Redesigning a minibinder against a ChsH2 zinc ribbon protein

The starting design is a helical minibinder of 94 residues, modelled against a bacterial ChsH2 rubredoxin-like zinc ribbon domain-containing protein.

The target sequence, which may be one domain of that protein: MSRTRAPVVARWFAGEGEEFRLLGTRCRACASVFFPREDVQCRNPGCQGDDLEEVPLSRRGRVWSYTDSRYRPPSPYVTDPELPWEPHTLIAVELEAERMVVLGQAVPGVAVAELAVGMEVEVVPGVLHEDAETVWTTWQWRPTGVTG

The starting binder: FVEVSDELVQKYLNYFKRYFKKEGKKFNKKSLLEFLANIYEKAPYGKFDEDKFDEDEEYSDDFLFLVFFHYNNPFVKDPKEMVLLLKKILKELQ

Structure prediction before any mutation:
């Protein structure tokens, strides 16, 4: 079956394989980096800059925190009624160079028991959901197999 | 013991006031929460349901964390501080 592949959100990530990256925003005035992207003004509350540039973020980071084995959106968020809900683990990943924490799903098959704070992970493309015409892609975090 | 300064709260109030002015949008409790909640509408957190949204409702810490955390501020990284900061911002709004 051949379906179109499209990102669930435009220009938040790009690339393939080992070149896959999240795309953040850097303020040219204060050098702060943000994710998800910012198109209006610097997110540093002490900066009034608005000269923003897209930058790829570090591919690898370390687990900062994670949810239990089942995540359900808190009210008023709901699951999309047109798609099957599937349980997933969310992890928050610290990117040292950018001084930020980025949230995302763990890749399928990663059990909560396998996760640990400080564990190294890398960002990879994944599937959030599919409909009849489209495979909607997202980013996911995959353990690198390196402890510590 | 988590504590967020009044100075930081005021910086964010001024920041969001400027942001909403640039966007030509009214700045209040409802609009701020809708803005934050819609950043990740299709990302891994689920779908925002406007029909269930009530700006007068006291939302859970999980919701407040989620909407503010994905806004990700390099100056506030502690989850409890993020939630407290957002609560204080919302308290100043009508």
């Amino acid at each position: 079956m051949s379906r179109t592949r499209a990102p669930v959100v435009a220009r938040w990530f790009a690339g393939e394989g080992e070149e896959f990256r999240l795309l953040g925003t850097r303020c040219r005035a204060c050098a702060s980096v943000f994710f998800p992207r910012e198109d209006v003004q610097c997110r540093n509350p002490g900066c009034q800059g608005d000269d923003l540039e897209e930058v790829p973020l570090s591919r690898r980071g370390r687990v900062w925190s994670y949810t239990d084995s089942r995540y359900r959106p808190p009210s008023p968020y709901v699951t999309d009624p047109e798609l099957p809900w599937e349980p997933h683990t969310l992890i928050a990943v610290e990117l040292e160079a950018e001084r930020m924490v980025v949230l995302g799903q763990a890749v399928p098959g990663v059990a909560v028991a396998e996760l640990a704070v400080g564990m190294e992970v890398e960002v990879v493309p994944g599937v959030l959901h599919e409909d009849a015409e489209t495979v909607w892609t997202t980013w996911q975090w995959r353990p690198t197999g390196v402890t510590g | 013991f988590v504590e967020v300064s009044d100075e930081l709260v005021q910086k964010y109030l001024n920041y969001f006031k400027r942001y909403f002015k640039k966007e030509g949008k009214k700045f209040n409790k409802k609009s701020l929460l809708e803005f934050l909640a819609n950043i990740y509408e299709k990302a891994p957190y689920g779908k925002f349901d406007e029909d269930k949204f009530d700006e007068d409702e006291e939302y859970s810490d999980d919701f407040l964390f989620l909407v503010f955390f994905h806004y990700n501020n390099p100056f506030v990284k502690d989850p409890k501080e993020m939630v407290l900061l957002l609560k204080k911002i919302l308290k100043e709004l009508q």

The binder's first helix lies along a target loop running from E38 to D50. Its second helix reaches target W12, P36 and a hydrophobic patch around L90, L103 and W139. The next loop and the third helix meet target P76 and Y77, and a later loop rests near target F34.

Nothing here is measured in a lab: every structure and every effect on binding is a computed prediction. Each mutant is built on the best design so far, and its swaps are kept only if it improves on that design.

Following Y19->V, predicted binding is essentially unaltered. The tyrosine, in the first helix, hydrogen bonds to target E38 and lies against V40 and Q41, while the smaller valine reaches only Q41. The ring and its hydrogen bond appear dispensable.

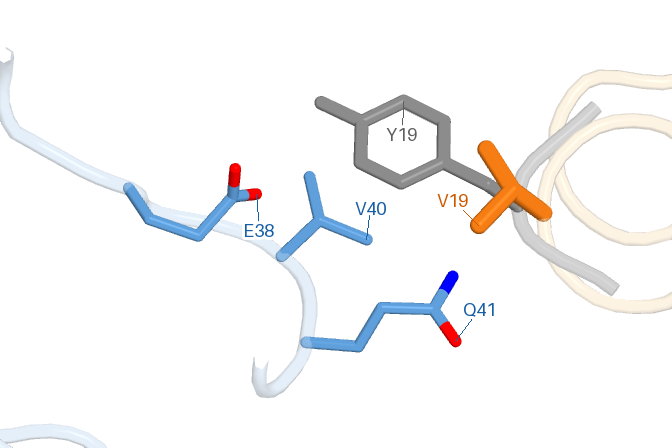
Y19->V, with the old side chain in gray, the new one in orange, and target E38, V40 and Q41 in blue. Each close-up shows one of several predicted models, with close polar atoms joined by dashes; some don't hold up in repeat predictions, and the text doesn't count them.

K52->E, placed in the starting design, leaves modelled binding about where it was. This loop lysine rests on target V78, whereas glutamate finds no lasting partner, which suggests that the contact contributes little.

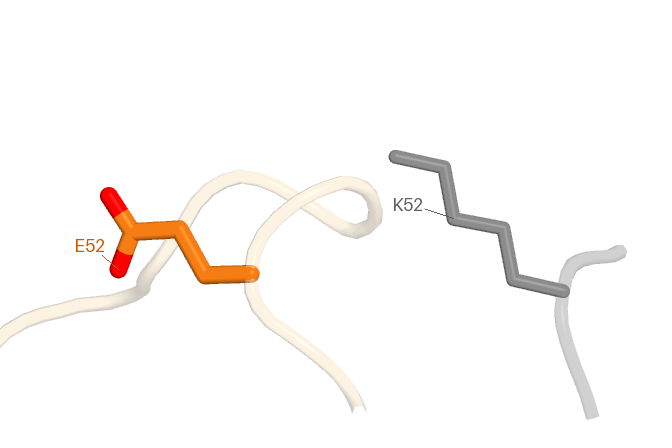
K52->E, with the old binder laid onto the new pose and no target residue near enough to draw.

With K42->E and K52->R, the binder is predicted to bind much as before. Position 42, in the second helix, goes from grazing target V8 and L128 to a backbone hydrogen bond with target Y77. The arginine leaves target V78 and only brushes target Y71. The pose shifts without evident benefit.

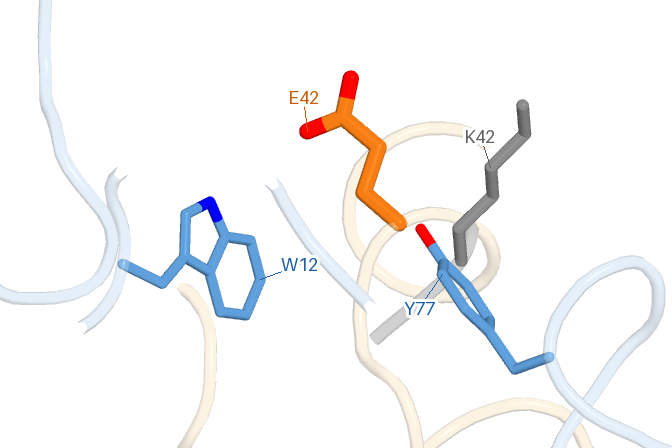
K42->E near target W12 and Y77, with the old binder laid onto the new pose.

One would expect the mutant with Y19->W and A37->I to bind far more weakly than the starting design. It cannot be placed on the target with confidence, so its contacts are unknown. Binder A37 originally makes a backbone hydrogen bond to target Y77. Both swaps add bulk at the interface, so crowding is plausible, but neither can be singled out.

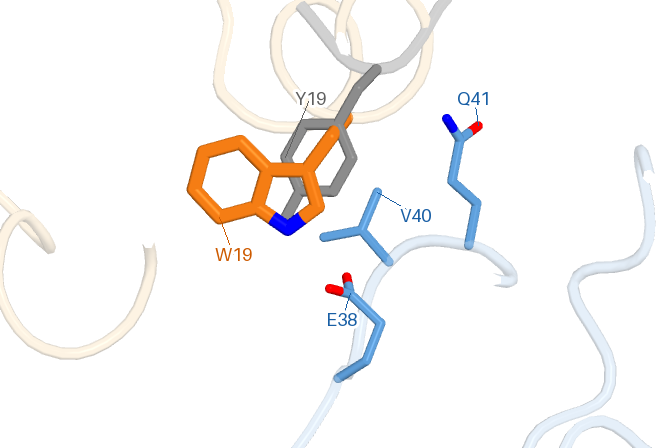
Y19->W laid onto the earlier pose, beside target E38, V40 and Q41.

After P74->A, computed binding is about the same. The binder's loop proline sits against target F34, while alanine only skims target V33, R99 and M100. The loop does not seem to depend on proline's rigidity.

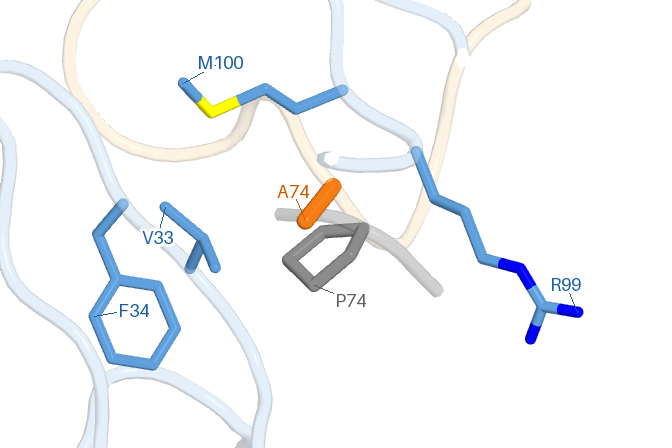
P74->A with target V33, F34, R99 and M100.

Y12->F and K42->R together shift predicted binding unfavorably. Phenylalanine keeps the first helix's contact with target P45, and arginine settles against target V9 and W12. Binder Y15 and Y19 lose hydrogen bonds to target C42 and E38, but these also vanish harmlessly in the mutant carrying K42->E. The contacts do not explain the decline.

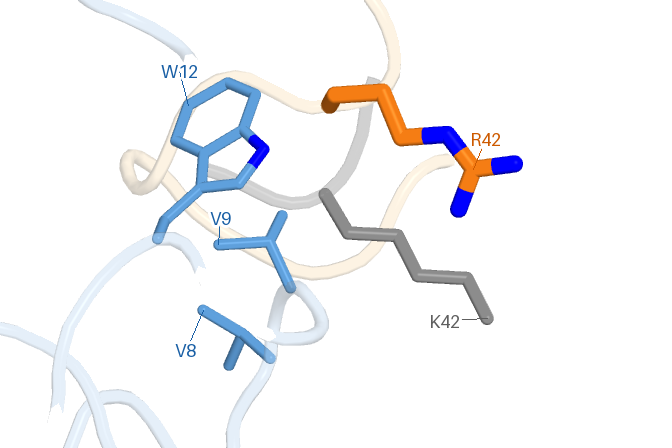
K42->R with target V8, V9 and W12.

With F75->Y, the prediction is that the binder may well bind just as before. Either ring at this loop position rests on target N44 and P45. The pose moves, but the added hydroxyl finds no hydrogen bond on the target. The starting design remains the best so far.

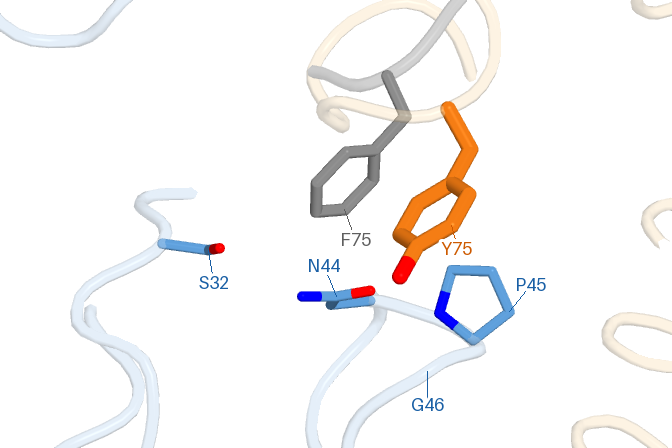
F75->Y with target S32, N44, P45 and G46.

One would expect the mutant with Y15->M and Y45->F to bind more tightly. In the first helix, methionine gives up tyrosine's hydrogen bond to target C42, but keeps the backbone bond to Q41 and the packing against R43 and P45. In the second helix, phenylalanine stays on target L90 and L103 and adds G104. Shedding a hydroxyl may suit that hydrophobic patch, although either swap could account for the gain. Both are carried forward.

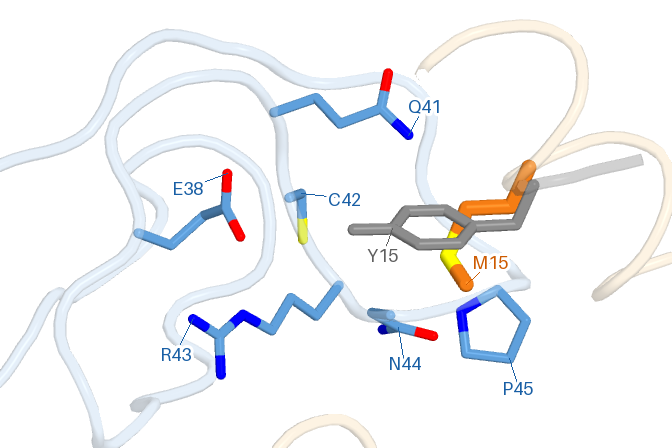
Y15->M with target E38 and the stretch from Q41 to P45.

Following K22->L and F63->Y, predicted binding is reduced. Leucine still touches target V40 from the first helix, but cannot form lysine's salt bridge to target D50. In the third helix, phenylalanine covers target P74, P76 and Y77, whereas tyrosine keeps only P76. Binder L66 and V67 also leave target Y77. The lost charge pair, the looser packing or both could be responsible.

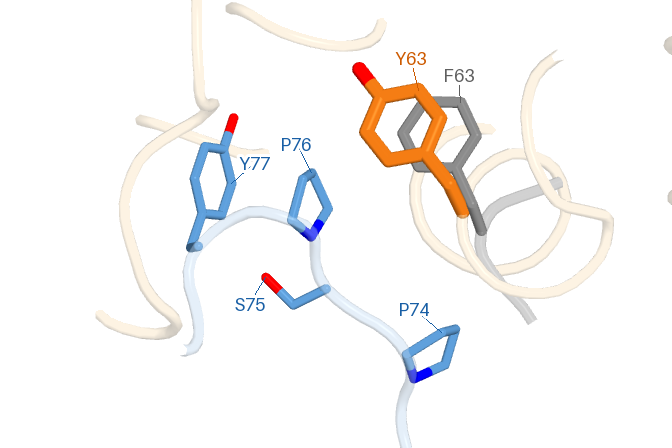
F63->Y with target P74, S75, P76 and Y77.

P74->N, placed in the best design so far, shifts modelled binding favorably. In this background the proline only grazes the target, while asparagine hydrogen bonds to the backbone of target V33 and lies against F34. An amide is a natural partner for exposed backbone on a strand, and the neutral result with alanine earlier suggests that this bond matters more than removing proline. The swap is kept.

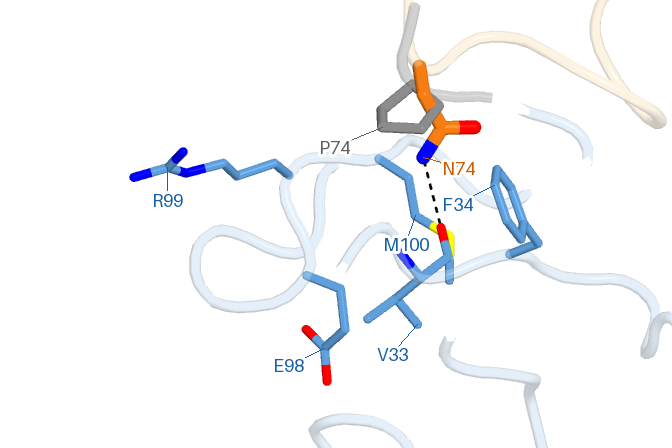
P74->N with target V33, F34, E98, R99 and M100.

With Y71->I and N74->G, the binder is predicted to bind far less avidly. Isoleucine, in the third helix, still touches target R43 but lacks the backbone hydrogen bond that tyrosine makes to it. Glycine loses target V33 and F34. Binder N73 takes over those contacts and abandons target V101, suggesting a rearranged loop. Glycine's flexibility or isoleucine's branching could each contribute.

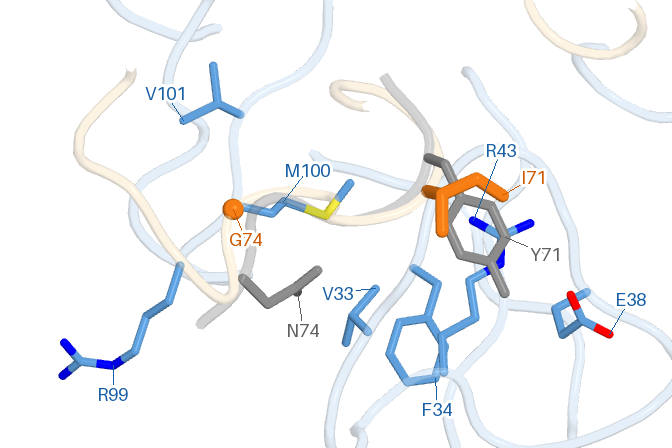
N74->G and Y71->I, with target residues including V33, F34, R43 and V101.

The mutant with Y71->T and N74->H is expected to bind more weakly than the best design so far. Histidine preserves the bond to target V33 and the contact with F34, and adds M100. Threonine hardly reaches target R43. That points toward position 71 as the cost, though the swaps are not tested separately.

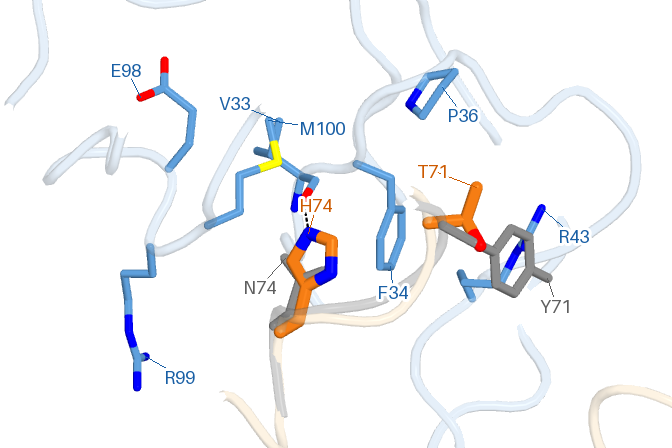
N74->H and Y71->T, with target residues including V33, F34, R43 and M100.

Following Y19->K and I39->P, computed binding falls sharply. Lysine gains a salt bridge to target E38 but loses V40 and a backbone bond to Q41. Position 39 trades target P36 for W12. Proline often disrupts helices, and position 19 tolerates valine, so a disturbed second helix is a reasonable but unproven explanation.

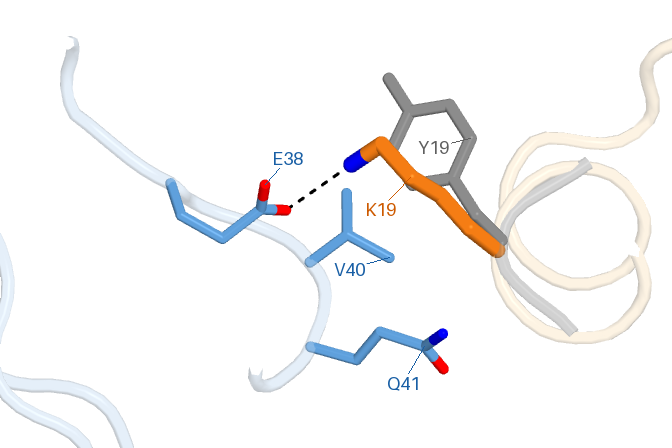
Y19->K with target E38, V40 and Q41.

K11->R and P44->F, added to the best design so far, move predicted binding favorably. Arginine rests on target P45 just as lysine does. At position 44, proline touches target V8 and L128, whereas phenylalanine spreads over target L90, L103, G104 and W139. Binder F45 yields that patch and moves to target Y71 and P73. Two rings covering neighboring nonpolar surfaces could explain the gain, though arginine may contribute. Both swaps are kept.

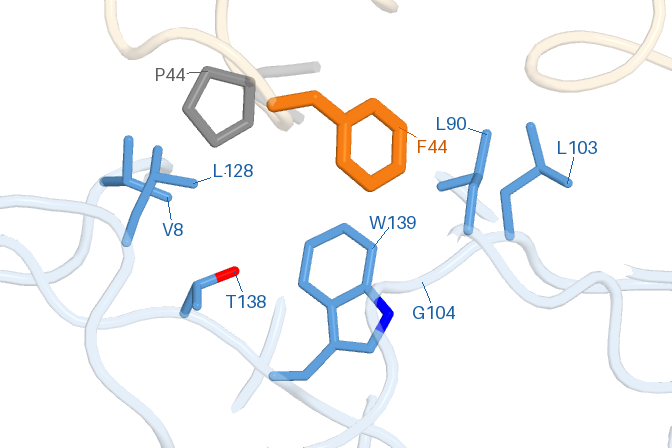
P44->F, with target residues including L90, L103, G104 and W139.

With R11->A and Y19->H, the binder is expected to hold on about as before. Alanine still meets target P45, so a long, charged side chain seems unnecessary there. Histidine keeps target V40 but loses Q41, while binder E23 gains a contact with target V40. Neither swap is kept.

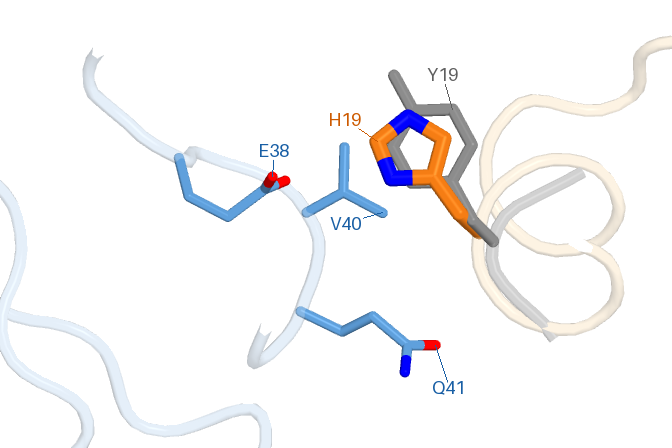
Y19->H with target E38, V40 and Q41.

The best design overall carries K11->R, Y15->M, P44->F, Y45->F and P74->N. It has a confidently modelled interface and is predicted to bind far better than the start.

Its sequence: FVEVSDELVQRYLNMFKRYFKKEGKKFNKKSLLEFLANIYEKAFFGKFDEDKFDEDEEYSDDFLFLVFFHYNNNFVKDPKEMVLLLKKILKELQ

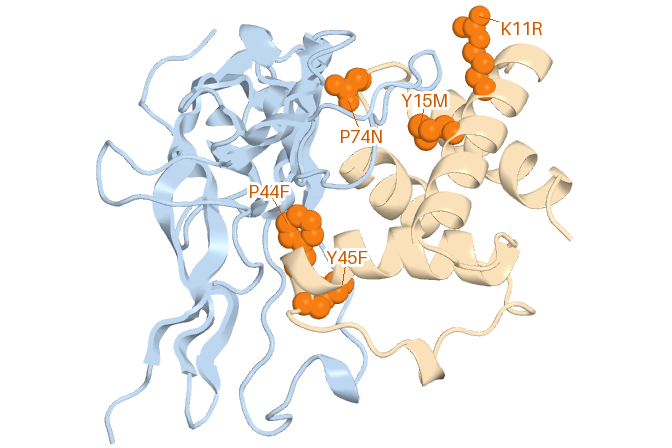
The final complex, with the target in pale blue, the binder in pale orange and the changed side chains as orange spheres.

The predictions favor a binder that covers this target's nonpolar surfaces and hydrogen bonds to its exposed backbone. Phenylalanines at binder positions 44 and 45 suit the target's L90 and L103 patch and its nearby Y71 and P73. Methionine at 15 fits against target R43 and P45. The clearest single preference is asparagine at 74, bonded to the backbone of target V33.

The predictions also favor keeping binder Y71 against target R43, K22 paired with target D50, I39 on target P36, and binder F63, although that evidence comes from paired swaps. Binder positions 11, 19, 52 and 75 each accept some change. The designs to avoid most, all computed as pairs of swaps, are those with added bulk at 19 and 37, lysine at 19 with proline at 39, or isoleucine at 71 with glycine at 74.